The target is the chaperonin-like RbcX protein of flowering plants (Mesangiospermae), or possibly one domain of it: NEKCFLFMMMQQLMNYFTYKAVRTVLTQLYEMNPPSYRWLYNFVAVNKPTDGKLFLRALGKERQELAERVMITRLSLYGKWIKKCDHAKMYEKISNENLELMRERLMETVIWPTDDTNTEKIG

The starting binder is an antibody Fv, made of heavy-chain and light-chain variable domains: VH: QVQLLESGAVLARPGTSVKISCKASGFVFRLYEMHWVKQRPGQGLEWIGGNDPLFGETMYDPKFQGRVTITADTSTSTVFMELSSLRSEDTAVYYCARLGEYELDYWGQGTLVTVSS VL: DIQMTQSPSSLSASVGDRVTITCKASQDVAMVLSWYQQKPEKAPKSLIYYADDLEDGVPSRFSGSGSGTDYTLTISSLQPEDFATYYCLQDLSSPFTFGGGTKVEIK

Predicted starting complex, target first:
Amino acid sequence: NEKCFLFMMMQQLMNYFTYKAVRTVLTQLYEMNPPSYRWLYNFVAVNKPTDGKLFLRALGKERQELAERVMITRLSLYGKWIKKCDHAKMYEKISNENLELMRERLMETVIWPTDDTNTEKIG
Amino acid sequence: QVQLLESGAVLARPGTSVKISCKASGFVFRLYEMHWVKQRPGQGLEWIGGNDPLFGETMYDPKFQGRVTITADTSTSTVFMELSSLRSEDTAVYYCARLGEYELDYWGQGTLVTVSS
Amino acid sequence: DIQMTQSPSSLSASVGDRVTITCKASQDVAMVLSWYQQKPEKAPKSLIYYADDLEDGVPSRFSGSGSGTDYTLTISSLQPEDFATYYCLQDLSSPFTFGGGTKVEIK
Repeated sequence: NEKCFLFMMMQQLMNYFTYKAVRTVLTQLYEMNPPSYRWLYNFVAVNKPTDGKLFLRALGKERQELAERVMITRLSLYGKWIKKCDHAKMYEKISNENLELMRERLMETVIWPTDDTNTEKIG
Repeated sequence: QVQLLESGAVLARPGTSVKISCKASGFVFRLYEMHWVKQRPGQGLEWIGGNDPLFGETMYDPKFQGRVTITADTSTSTVFMELSSLRSEDTAVYYCARLGEYELDYWGQGTLVTVSS
Repeated sequence: DIQMTQSPSSLSASVGDRVTITCKASQDVAMVLSWYQQKPEKAPKSLIYYADDLEDGVPSRFSGSGSGTDYTLTISSLQPEDFATYYCLQDLSSPFTFGGGTKVEIK
């Protein structure tokens, strides 16, 4: 039962986007398919999407086409989130941290002169 | 056109309760979370809690849990906040706000609650 | 709970200045962060949602950036109508938390 920091963040995001996707689908159905809107609204009243996977499993057993619509919608929302991530900034942040750590290591391995001599530090 | 209209200012005594309202129009009320935000004079914004009629949930900041009750009446498109055991630090403007897709996108005009000792 | 640390708490600037306001979250908020402008005696107004999306009608001199725990609101060329107090909000998880606010004053 090994916990991964990244997996915990991903699960939080998956549940968040599932929650948002349900609202999006309901908003769309309100205008375009009132019977399906009423059905899904009543389903959600009993089945909260606290765990997105369990919610979608339950929804799929009764109305697979609505479950698929939520699945597609949550992927679309995640895709928008990915496009917003500043991947170049993250690369620079990682690169700068690496440079900082390498500089610290180099400074630790440099033999500094005694009080009678003066040599500039590397880095 | 989305509008949130809050009830009028209230003057209350310490130890009593106040219930303020926020009437919504221009959107399908039951599809949106409605939230309450406190602002003391000259101070910042503080989230109190909210109501989610879609999932049948009410949320509270732990600092207010036990003293605040948020309810909604979908037939009148109105959300309420009741704050009990009033203290002087409860003197503030209370805003209702709708949670849109990503943000608090529409706000009421604010209700001033004054607690005088 | 997620703590939002907003800085500076106040600043003085002149018309035309570039202004930068930061919010730092105690946990990753996954860009679920919005920025609000509040003028005296008025309700807050949403400026930016989802970290960097401008609300309709907000001038392009406003921009948002950031990811993870570090977020920034930038006003590229401050105008007279921009003197106000600014707040960030995370609404990824309950309890929702505001930053402490930044009052932008005329120099």

The site is mostly helical and combines aromatic side chains with positively charged ones. The heavy chain faces target Arg23 and the nearby Tyr19, Tyr37 and Tyr41, while the light chain covers target Met9, Leu13, Tyr16, Trp81 and Lys84. Residues are numbered sequentially along each chain, not by an antibody numbering scheme.

All structures and binding effects described here are computed, and none has been measured. Each round makes one or two replacements in the best design so far, called the template, and compares the result with it.

## Round 1: Heavy-chain Y102W

With Y102W in heavy-chain CDR-H3, the variant is expected to bind about as well as the starting design. The tyrosine only grazes target Leu77 and Lys80, whereas the tryptophan lies against target Tyr16 and Phe17, and light-chain Ala30 gains packing with target Trp81. The extra aromatic contact brings no predicted advantage, so the template is unchanged.

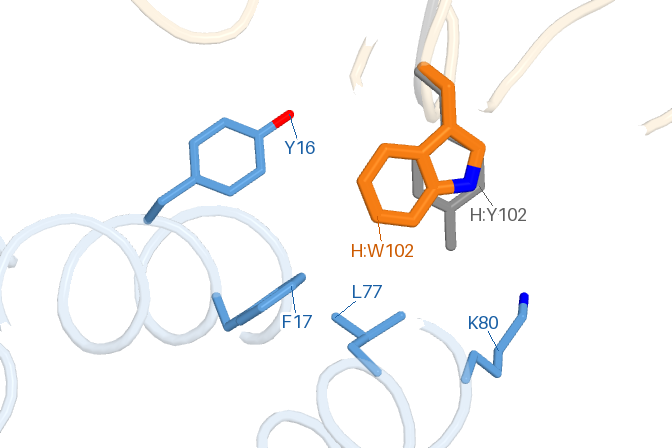
Heavy-chain Y102W is shown near target Tyr16, Phe17, Leu77 and Lys80, with the old side chain gray, the new one orange and target residues blue. Only one of the repeated predictions is pictured each time, with dashes for its possible hydrogen bonds; the discussion ignores those that don't recur across predictions.

## Round 2: Heavy-chain L31D and G100W

Combining heavy-chain L31D in CDR-H1 with G100W in CDR-H3 gives what is expected to be a stronger binder. Heavy-chain Leu31 packs against target Leu26, Tyr37 and Tyr41. The aspartate keeps only the Tyr37 packing but adds a hydrogen bond to that residue, and a backbone hydrogen bond with target Arg23 survives.

Heavy-chain Gly100 hardly reaches target Lys20, while the tryptophan rests on target Arg23 and Thr27, plausibly covering surface that glycine leaves bare. Nearby, heavy-chain Glu101 loses its backbone hydrogen bond with target Lys20, and heavy-chain Tyr102 now leans on that lysine. Neither replacement can be credited alone, and both enter the template.

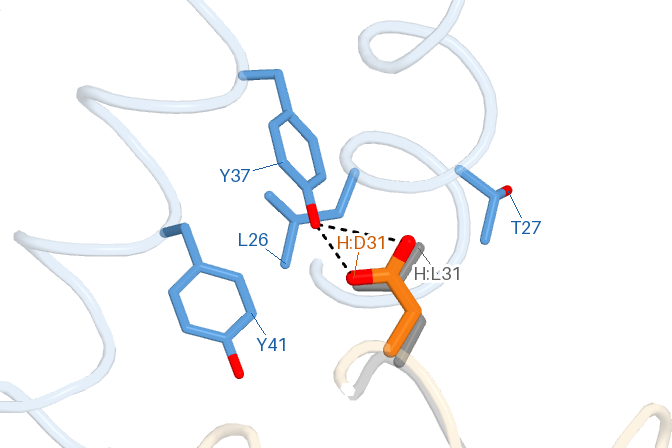
Heavy-chain L31D is shown with target Leu26, Thr27, Tyr37 and Tyr41.

## Round 3: Heavy-chain D31E

The heavy-chain D31E variant is expected to be a much weaker binder. The aspartate hydrogen-bonds with target Arg23 and Tyr37, but with glutamate no reliable complex is predicted. Since the charge is the same and leucine also fits here, the likely difficulty is placing a carboxylate one carbon farther out. Aspartate stays.

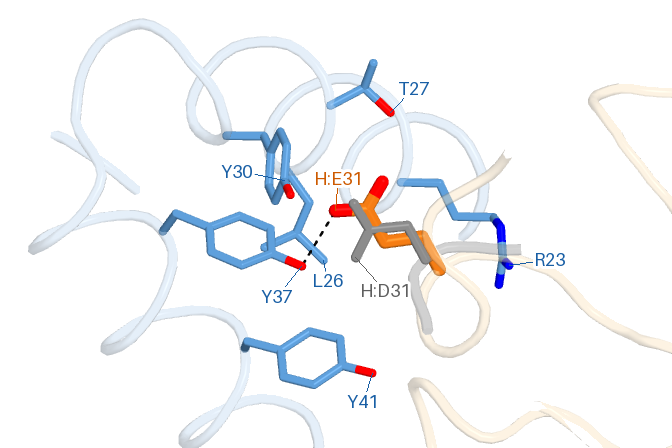
Heavy-chain D31E is shown amid target Arg23, Leu26, Thr27, Tyr30, Tyr37 and Tyr41.

## Round 4: Heavy-chain L54G and F55I

A far weaker binder is expected when heavy-chain CDR-H2 takes L54G and F55I together. In the template, the leucine nestles among target Arg23, Leu26, Tyr41 and Val44, and the phenylalanine meets target Tyr19, Val44, Lys48 and Pro49. The variant has no dependable binding arrangement. Removing one side chain and shrinking its neighbour probably strips away much of this hydrophobic cluster, and the pair is discarded.

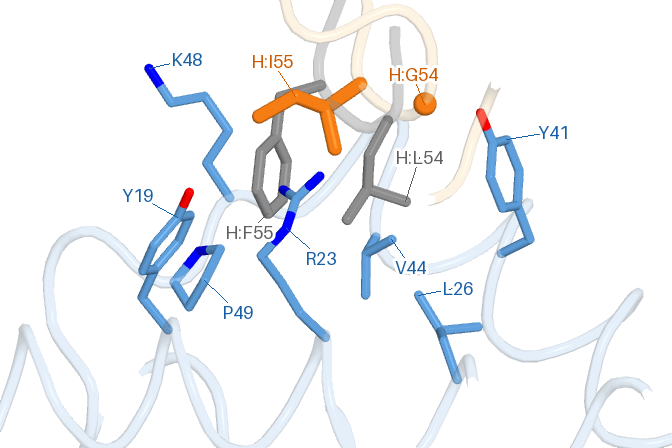
Heavy-chain L54G and F55I are laid onto the template's pose beside target Tyr19, Arg23, Leu26, Tyr41, Val44, Lys48 and Pro49.

## Round 5: Light-chain D53W

Light-chain D53W, in CDR-L2, is expected to weaken binding severely. The aspartate forms a salt bridge with target Lys84, as does light-chain Asp52. Tryptophan cannot supply that charge and needs much more room, either of which may explain why the variant cannot be placed on the target with confidence. The template keeps its aspartate.

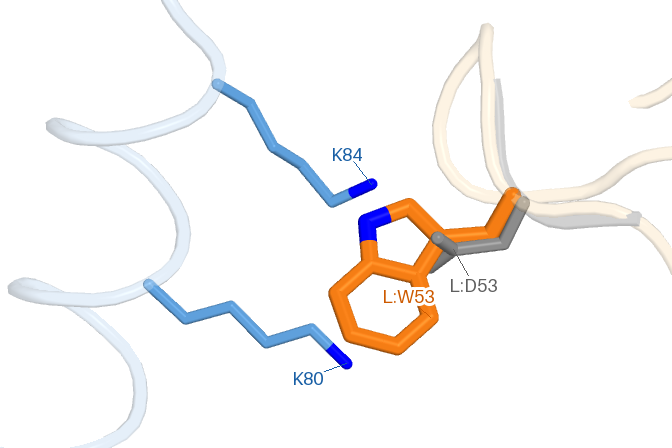
Light-chain D53W is overlaid on the template's pose near target Lys80 and Lys84.

## Round 6: Light-chain L92F

L92F in light-chain CDR-L3 yields a design expected to be a stronger binder. Leucine touches only target Tyr16, while phenylalanine keeps that contact and extends to target Met9, Gln12 and Leu13. The broad ring appears to suit this largely nonpolar stretch of helix. Because the replacement is made alone, the gain can be assigned to it, and it joins the template.

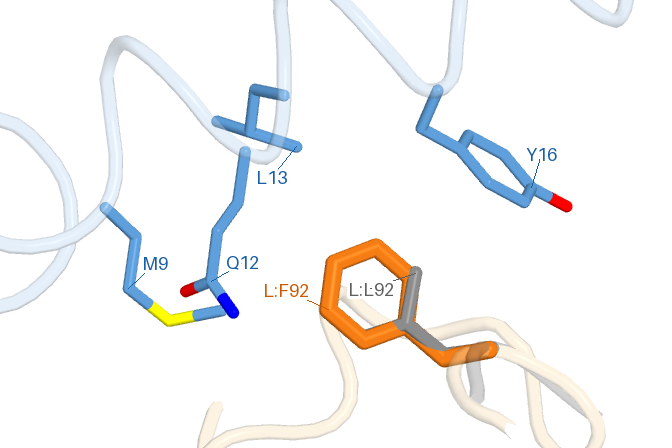
Light-chain L92F is shown with target Met9, Gln12, Leu13 and Tyr16.

## Round 7: Heavy-chain D31S and light-chain V32L

Heavy-chain D31S together with light-chain V32L, in CDR-L1, is expected to produce a much weaker binder. The template's aspartate bonds with target Arg23 and Tyr37, and its valine sits against target Tyr16. No trustworthy complex emerges for the variant. Serine may be too short to engage target Tyr37, or leucine may crowd target Tyr16, but the two effects cannot be separated. Neither replacement is kept.

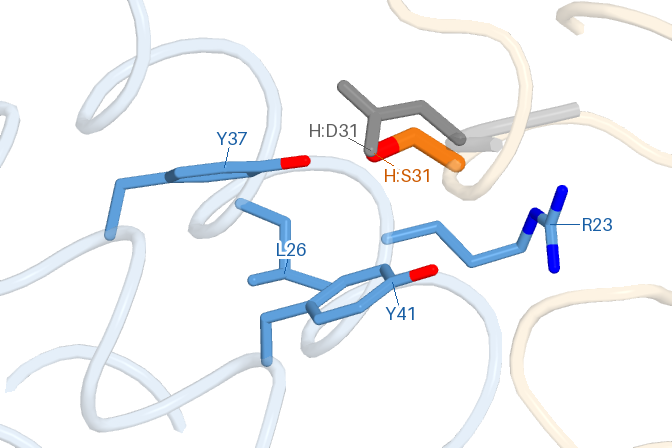
Heavy-chain D31S is shown near target Arg23, Leu26, Tyr37 and Tyr41.

## Round 8: Heavy-chain F55Y and light-chain Y50R

After heavy-chain F55Y and light-chain Y50R, in CDR-L2, predicted binding falls sharply. Heavy-chain Phe55 is surrounded by target Tyr19, Val22, Val44, Lys48 and Pro49. Light-chain Tyr50 packs against target Trp81 and Lys84 and shares a backbone hydrogen bond with the lysine.

The variant's position on the target is uncertain. An added hydroxyl may fit poorly in the heavy-chain cluster, and arginine would bring positive charge close to target Lys84. Either could be responsible, and the template stands.

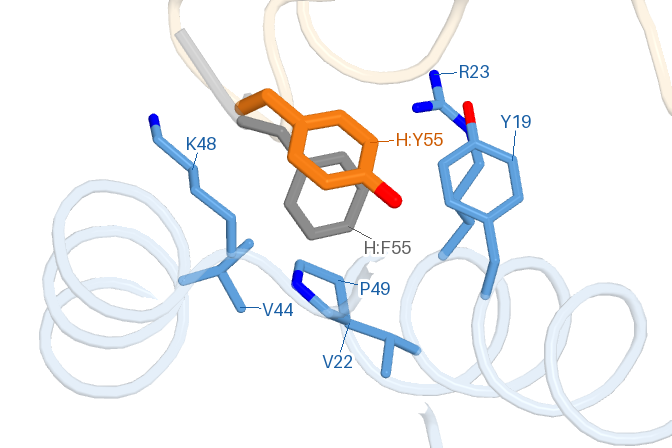
Heavy-chain F55Y is shown among target Tyr19, Val22, Arg23, Val44, Lys48 and Pro49.

## Round 9: Light-chain M31I

Light-chain M31I, in CDR-L1, leaves expected binding essentially unchanged. Methionine contacts target Lys84 and Cys85, whereas isoleucine contacts target Trp81 and Lys84. Light-chain Tyr50 also loses its backbone hydrogen bond with that lysine. One nonpolar contact seems to substitute for another, and methionine remains in the template.

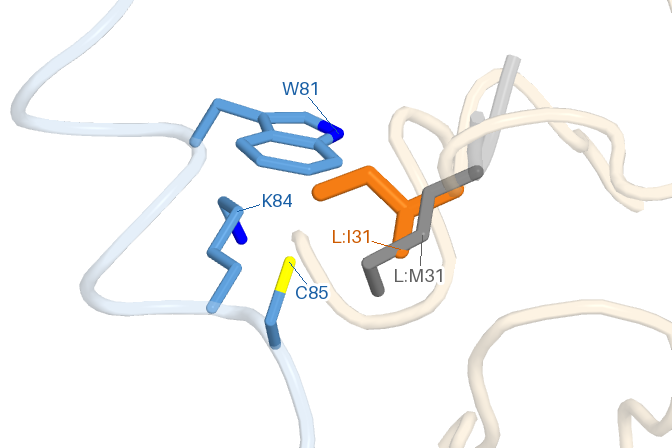
Light-chain M31I is shown beside target Trp81, Lys84 and Cys85.

## Round 10: Heavy-chain D52E and light-chain D53E

Making both D52E in heavy-chain CDR-H2 and D53E in the light chain is expected to give a weaker binder. Both salt bridges persist, to target Arg23 and Lys84 respectively, and heavy-chain Glu52 adds a hydrogen bond to target Tyr19. However, heavy-chain Glu33 loses its own salt bridge with target Arg23, and heavy-chain Phe55 loses touch with target Val22. The longer acids may disturb their neighbours, though neither is tested alone. Both aspartates are retained.

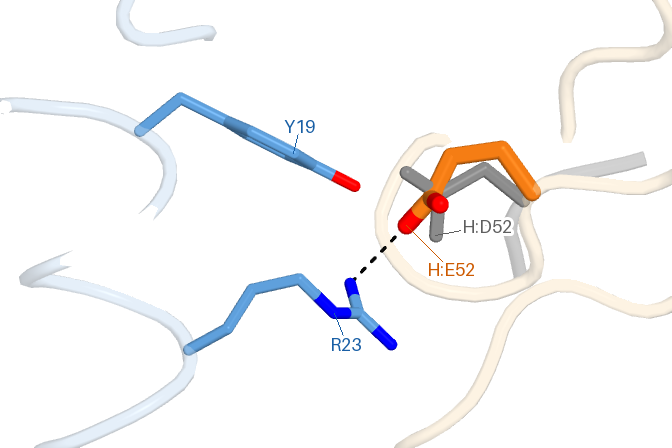
Heavy-chain D52E is shown with target Tyr19 and Arg23.

## Round 11: Heavy-chain L54W

Heavy-chain L54W is expected to make a far weaker binder. Leucine fits among target Arg23, Leu26, Tyr41 and Val44, but the tryptophan variant finds no convincing pose. The space is probably too confined for a double ring. Taken with round 4, this suggests a preference for a medium-sized hydrophobic side chain, and leucine stays.

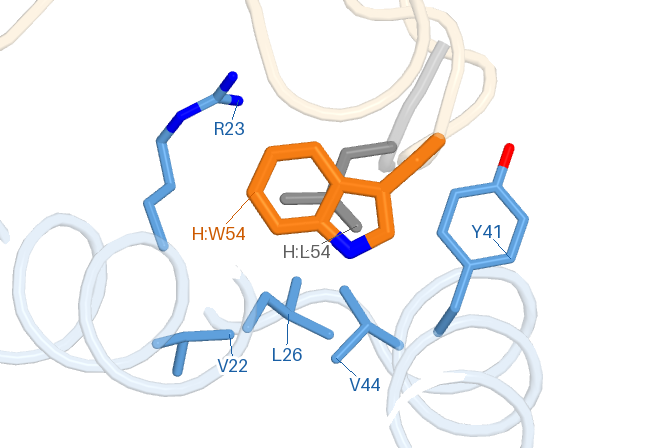
Heavy-chain L54W is shown amid target Val22, Arg23, Leu26, Tyr41 and Val44.

## Round 12: Heavy-chain P53F and light-chain D91E

The variant carrying P53F in heavy-chain CDR-H2 and D91E in light-chain CDR-L3 is expected to be a weaker binder. Before and after, the heavy-chain position only brushes target Tyr41 and the light-chain position only brushes target Tyr16. The contacts do not explain the decline, although losing proline might alter the loop's shape. The pair is set aside.

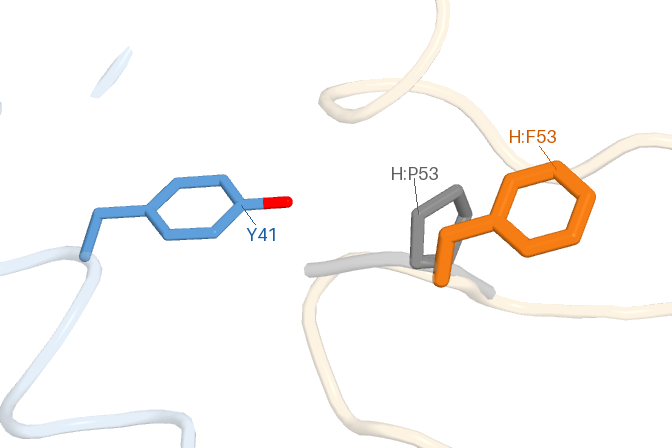
Heavy-chain P53F is shown next to target Tyr41.

## Round 13: Heavy-chain Y102R

With heavy-chain Y102R, a much weaker binder is expected. The tyrosine in the current template rests against target Tyr16 and Lys20, while arginine leaves no reliably modelled complex. Tryptophan is tolerated in round 1, so the position seems to accept aromatic rings but not a positive charge near target Lys20. Tyrosine is kept.

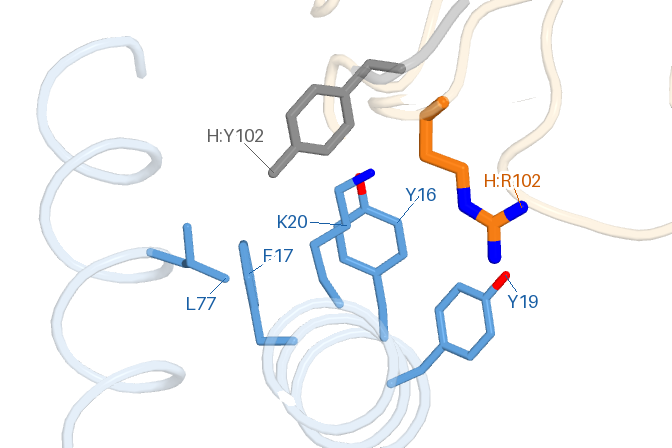
Heavy-chain Y102R is shown near target Tyr16, Phe17, Tyr19, Lys20 and Leu77.

## Round 14: Heavy-chain E101M and light-chain D28F

A stronger binder is expected from E101M in heavy-chain CDR-H3 combined with D28F in light-chain CDR-L1. The glutamate has no consistent target contact, whereas methionine packs against target Lys20 and Leu77 and forms a backbone hydrogen bond with the lysine. The light-chain aspartate touches target Met9, and phenylalanine reaches both Met9 and Trp81.

Elsewhere, heavy-chain Leu54 gains a backbone hydrogen bond with target Tyr41, and heavy-chain Glu57 takes over from Glu33 in bonding to target Tyr19. Light-chain Phe92 gives up target Met9. Each replacement trades an acid without a salt bridge for nonpolar packing, a plausible source of their joint gain. Both pass into the template.

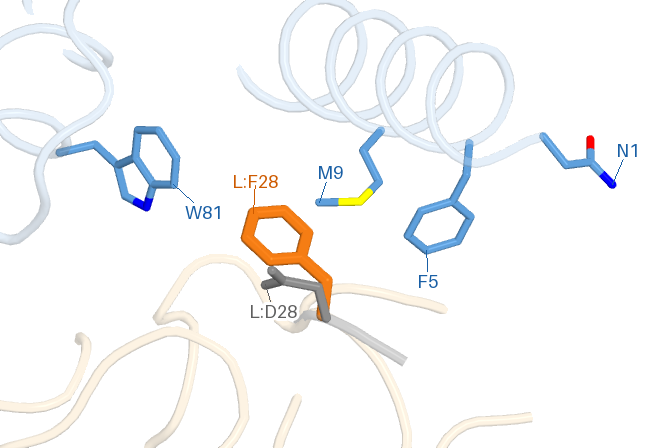
Light-chain D28F is shown with target Asn1, Phe5, Met9 and Trp81.

## Round 15: Heavy-chain G56Q and M101E

Heavy-chain G56Q in CDR-H2, paired with the reversal M101E, is expected to bind more weakly. Glycine scarcely meets target Lys48, while glutamine packs against target Tyr41 and Ala45. The restored glutamate loses methionine's hold on target Lys20 and Leu77, and the hydrogen bonds gained by heavy-chain Leu54 and Glu57 disappear. This is consistent with a useful role for methionine, but the glutamine could also be at fault. The template is unchanged.

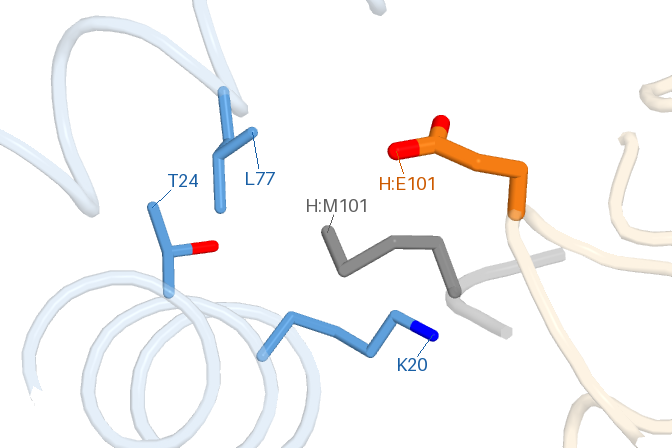
Heavy-chain M101E is shown near target Lys20, Thr24 and Leu77.

## Round 16: Heavy-chain R30Y

R30Y in heavy-chain CDR-H1 is expected to give a weaker binder. Arginine packs against and hydrogen-bonds with both target Tyr37 and Tyr41, the latter through backbone. The new tyrosine keeps the Tyr41 interactions but loses Tyr37 entirely. Heavy-chain Glu33 and Asp52 gain hydrogen bonds to target Tyr19 as heavy-chain Glu57 loses one, apparently without making up the difference. Arginine's long, flexible side chain seems better able to span both rings, and it stays.

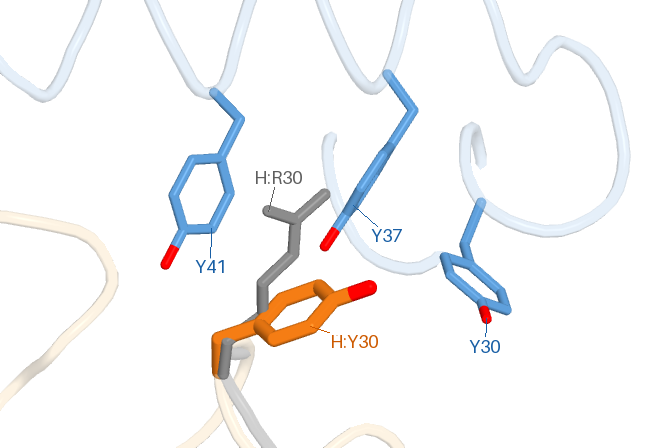
Heavy-chain R30Y is shown beside target Tyr30, Tyr37 and Tyr41.

## The final design

The best design is the template from round 14, carrying heavy-chain L31D, G100W and E101M with light-chain D28F and L92F. Its interface is modelled with confidence, and it is expected to be a much stronger binder than the starting design.

Its sequence is: VH: QVQLLESGAVLARPGTSVKISCKASGFVFRDYEMHWVKQRPGQGLEWIGGNDPLFGETMYDPKFQGRVTITADTSTSTVFMELSSLRSEDTAVYYCARLWMYELDYWGQGTLVTVSS VL: DIQMTQSPSSLSASVGDRVTITCKASQFVAMVLSWYQQKPEKAPKSLIYYADDLEDGVPSRFSGSGSGTDYTLTISSLQPEDFATYYCLQDFSSPFTFGGGTKVEIK

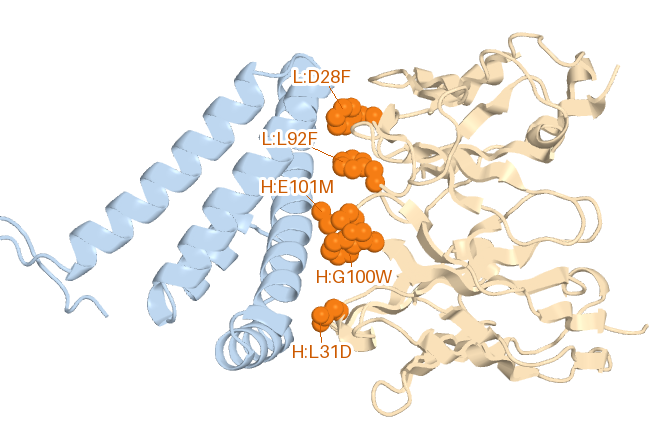
The final complex is shown with the target pale blue, the binder pale orange and side chains that differ from the start as orange spheres.

## What the predictions favor

The predictions favor acids facing the target's positive charges: heavy-chain Glu33 and Asp52 at target Arg23, and light-chain Asp52 and Asp53 at target Lys84. Heavy-chain Arg30 and Asp31 supply hydrogen bonds to target Tyr37, while heavy-chain Leu54 and Phe55 provide closely fitted hydrophobic packing around target Val44.

Larger nonpolar side chains are favored where there is surface left to cover. The clearest case is light-chain Phe92 on the helix bearing target Leu13 and Tyr16. Heavy-chain Trp100 over target Arg23, heavy-chain Met101 against target Lys20 and Leu77, and light-chain Phe28 between target Met9 and Trp81 follow the pattern, although each arrives with a second replacement. Heavy-chain position 102 accepts tyrosine or tryptophan, and light-chain position 31 accepts methionine or isoleucine.

The models argue against lengthening the interface aspartates, putting tryptophan at heavy-chain position 54 or light-chain position 53, trimming the CDR-H2 hydrophobic pair, exchanging heavy-chain Arg30 for tyrosine, or placing arginine beside the target's lysines. Added bulk is expected to help only where it fits and leaves the charge pairs intact.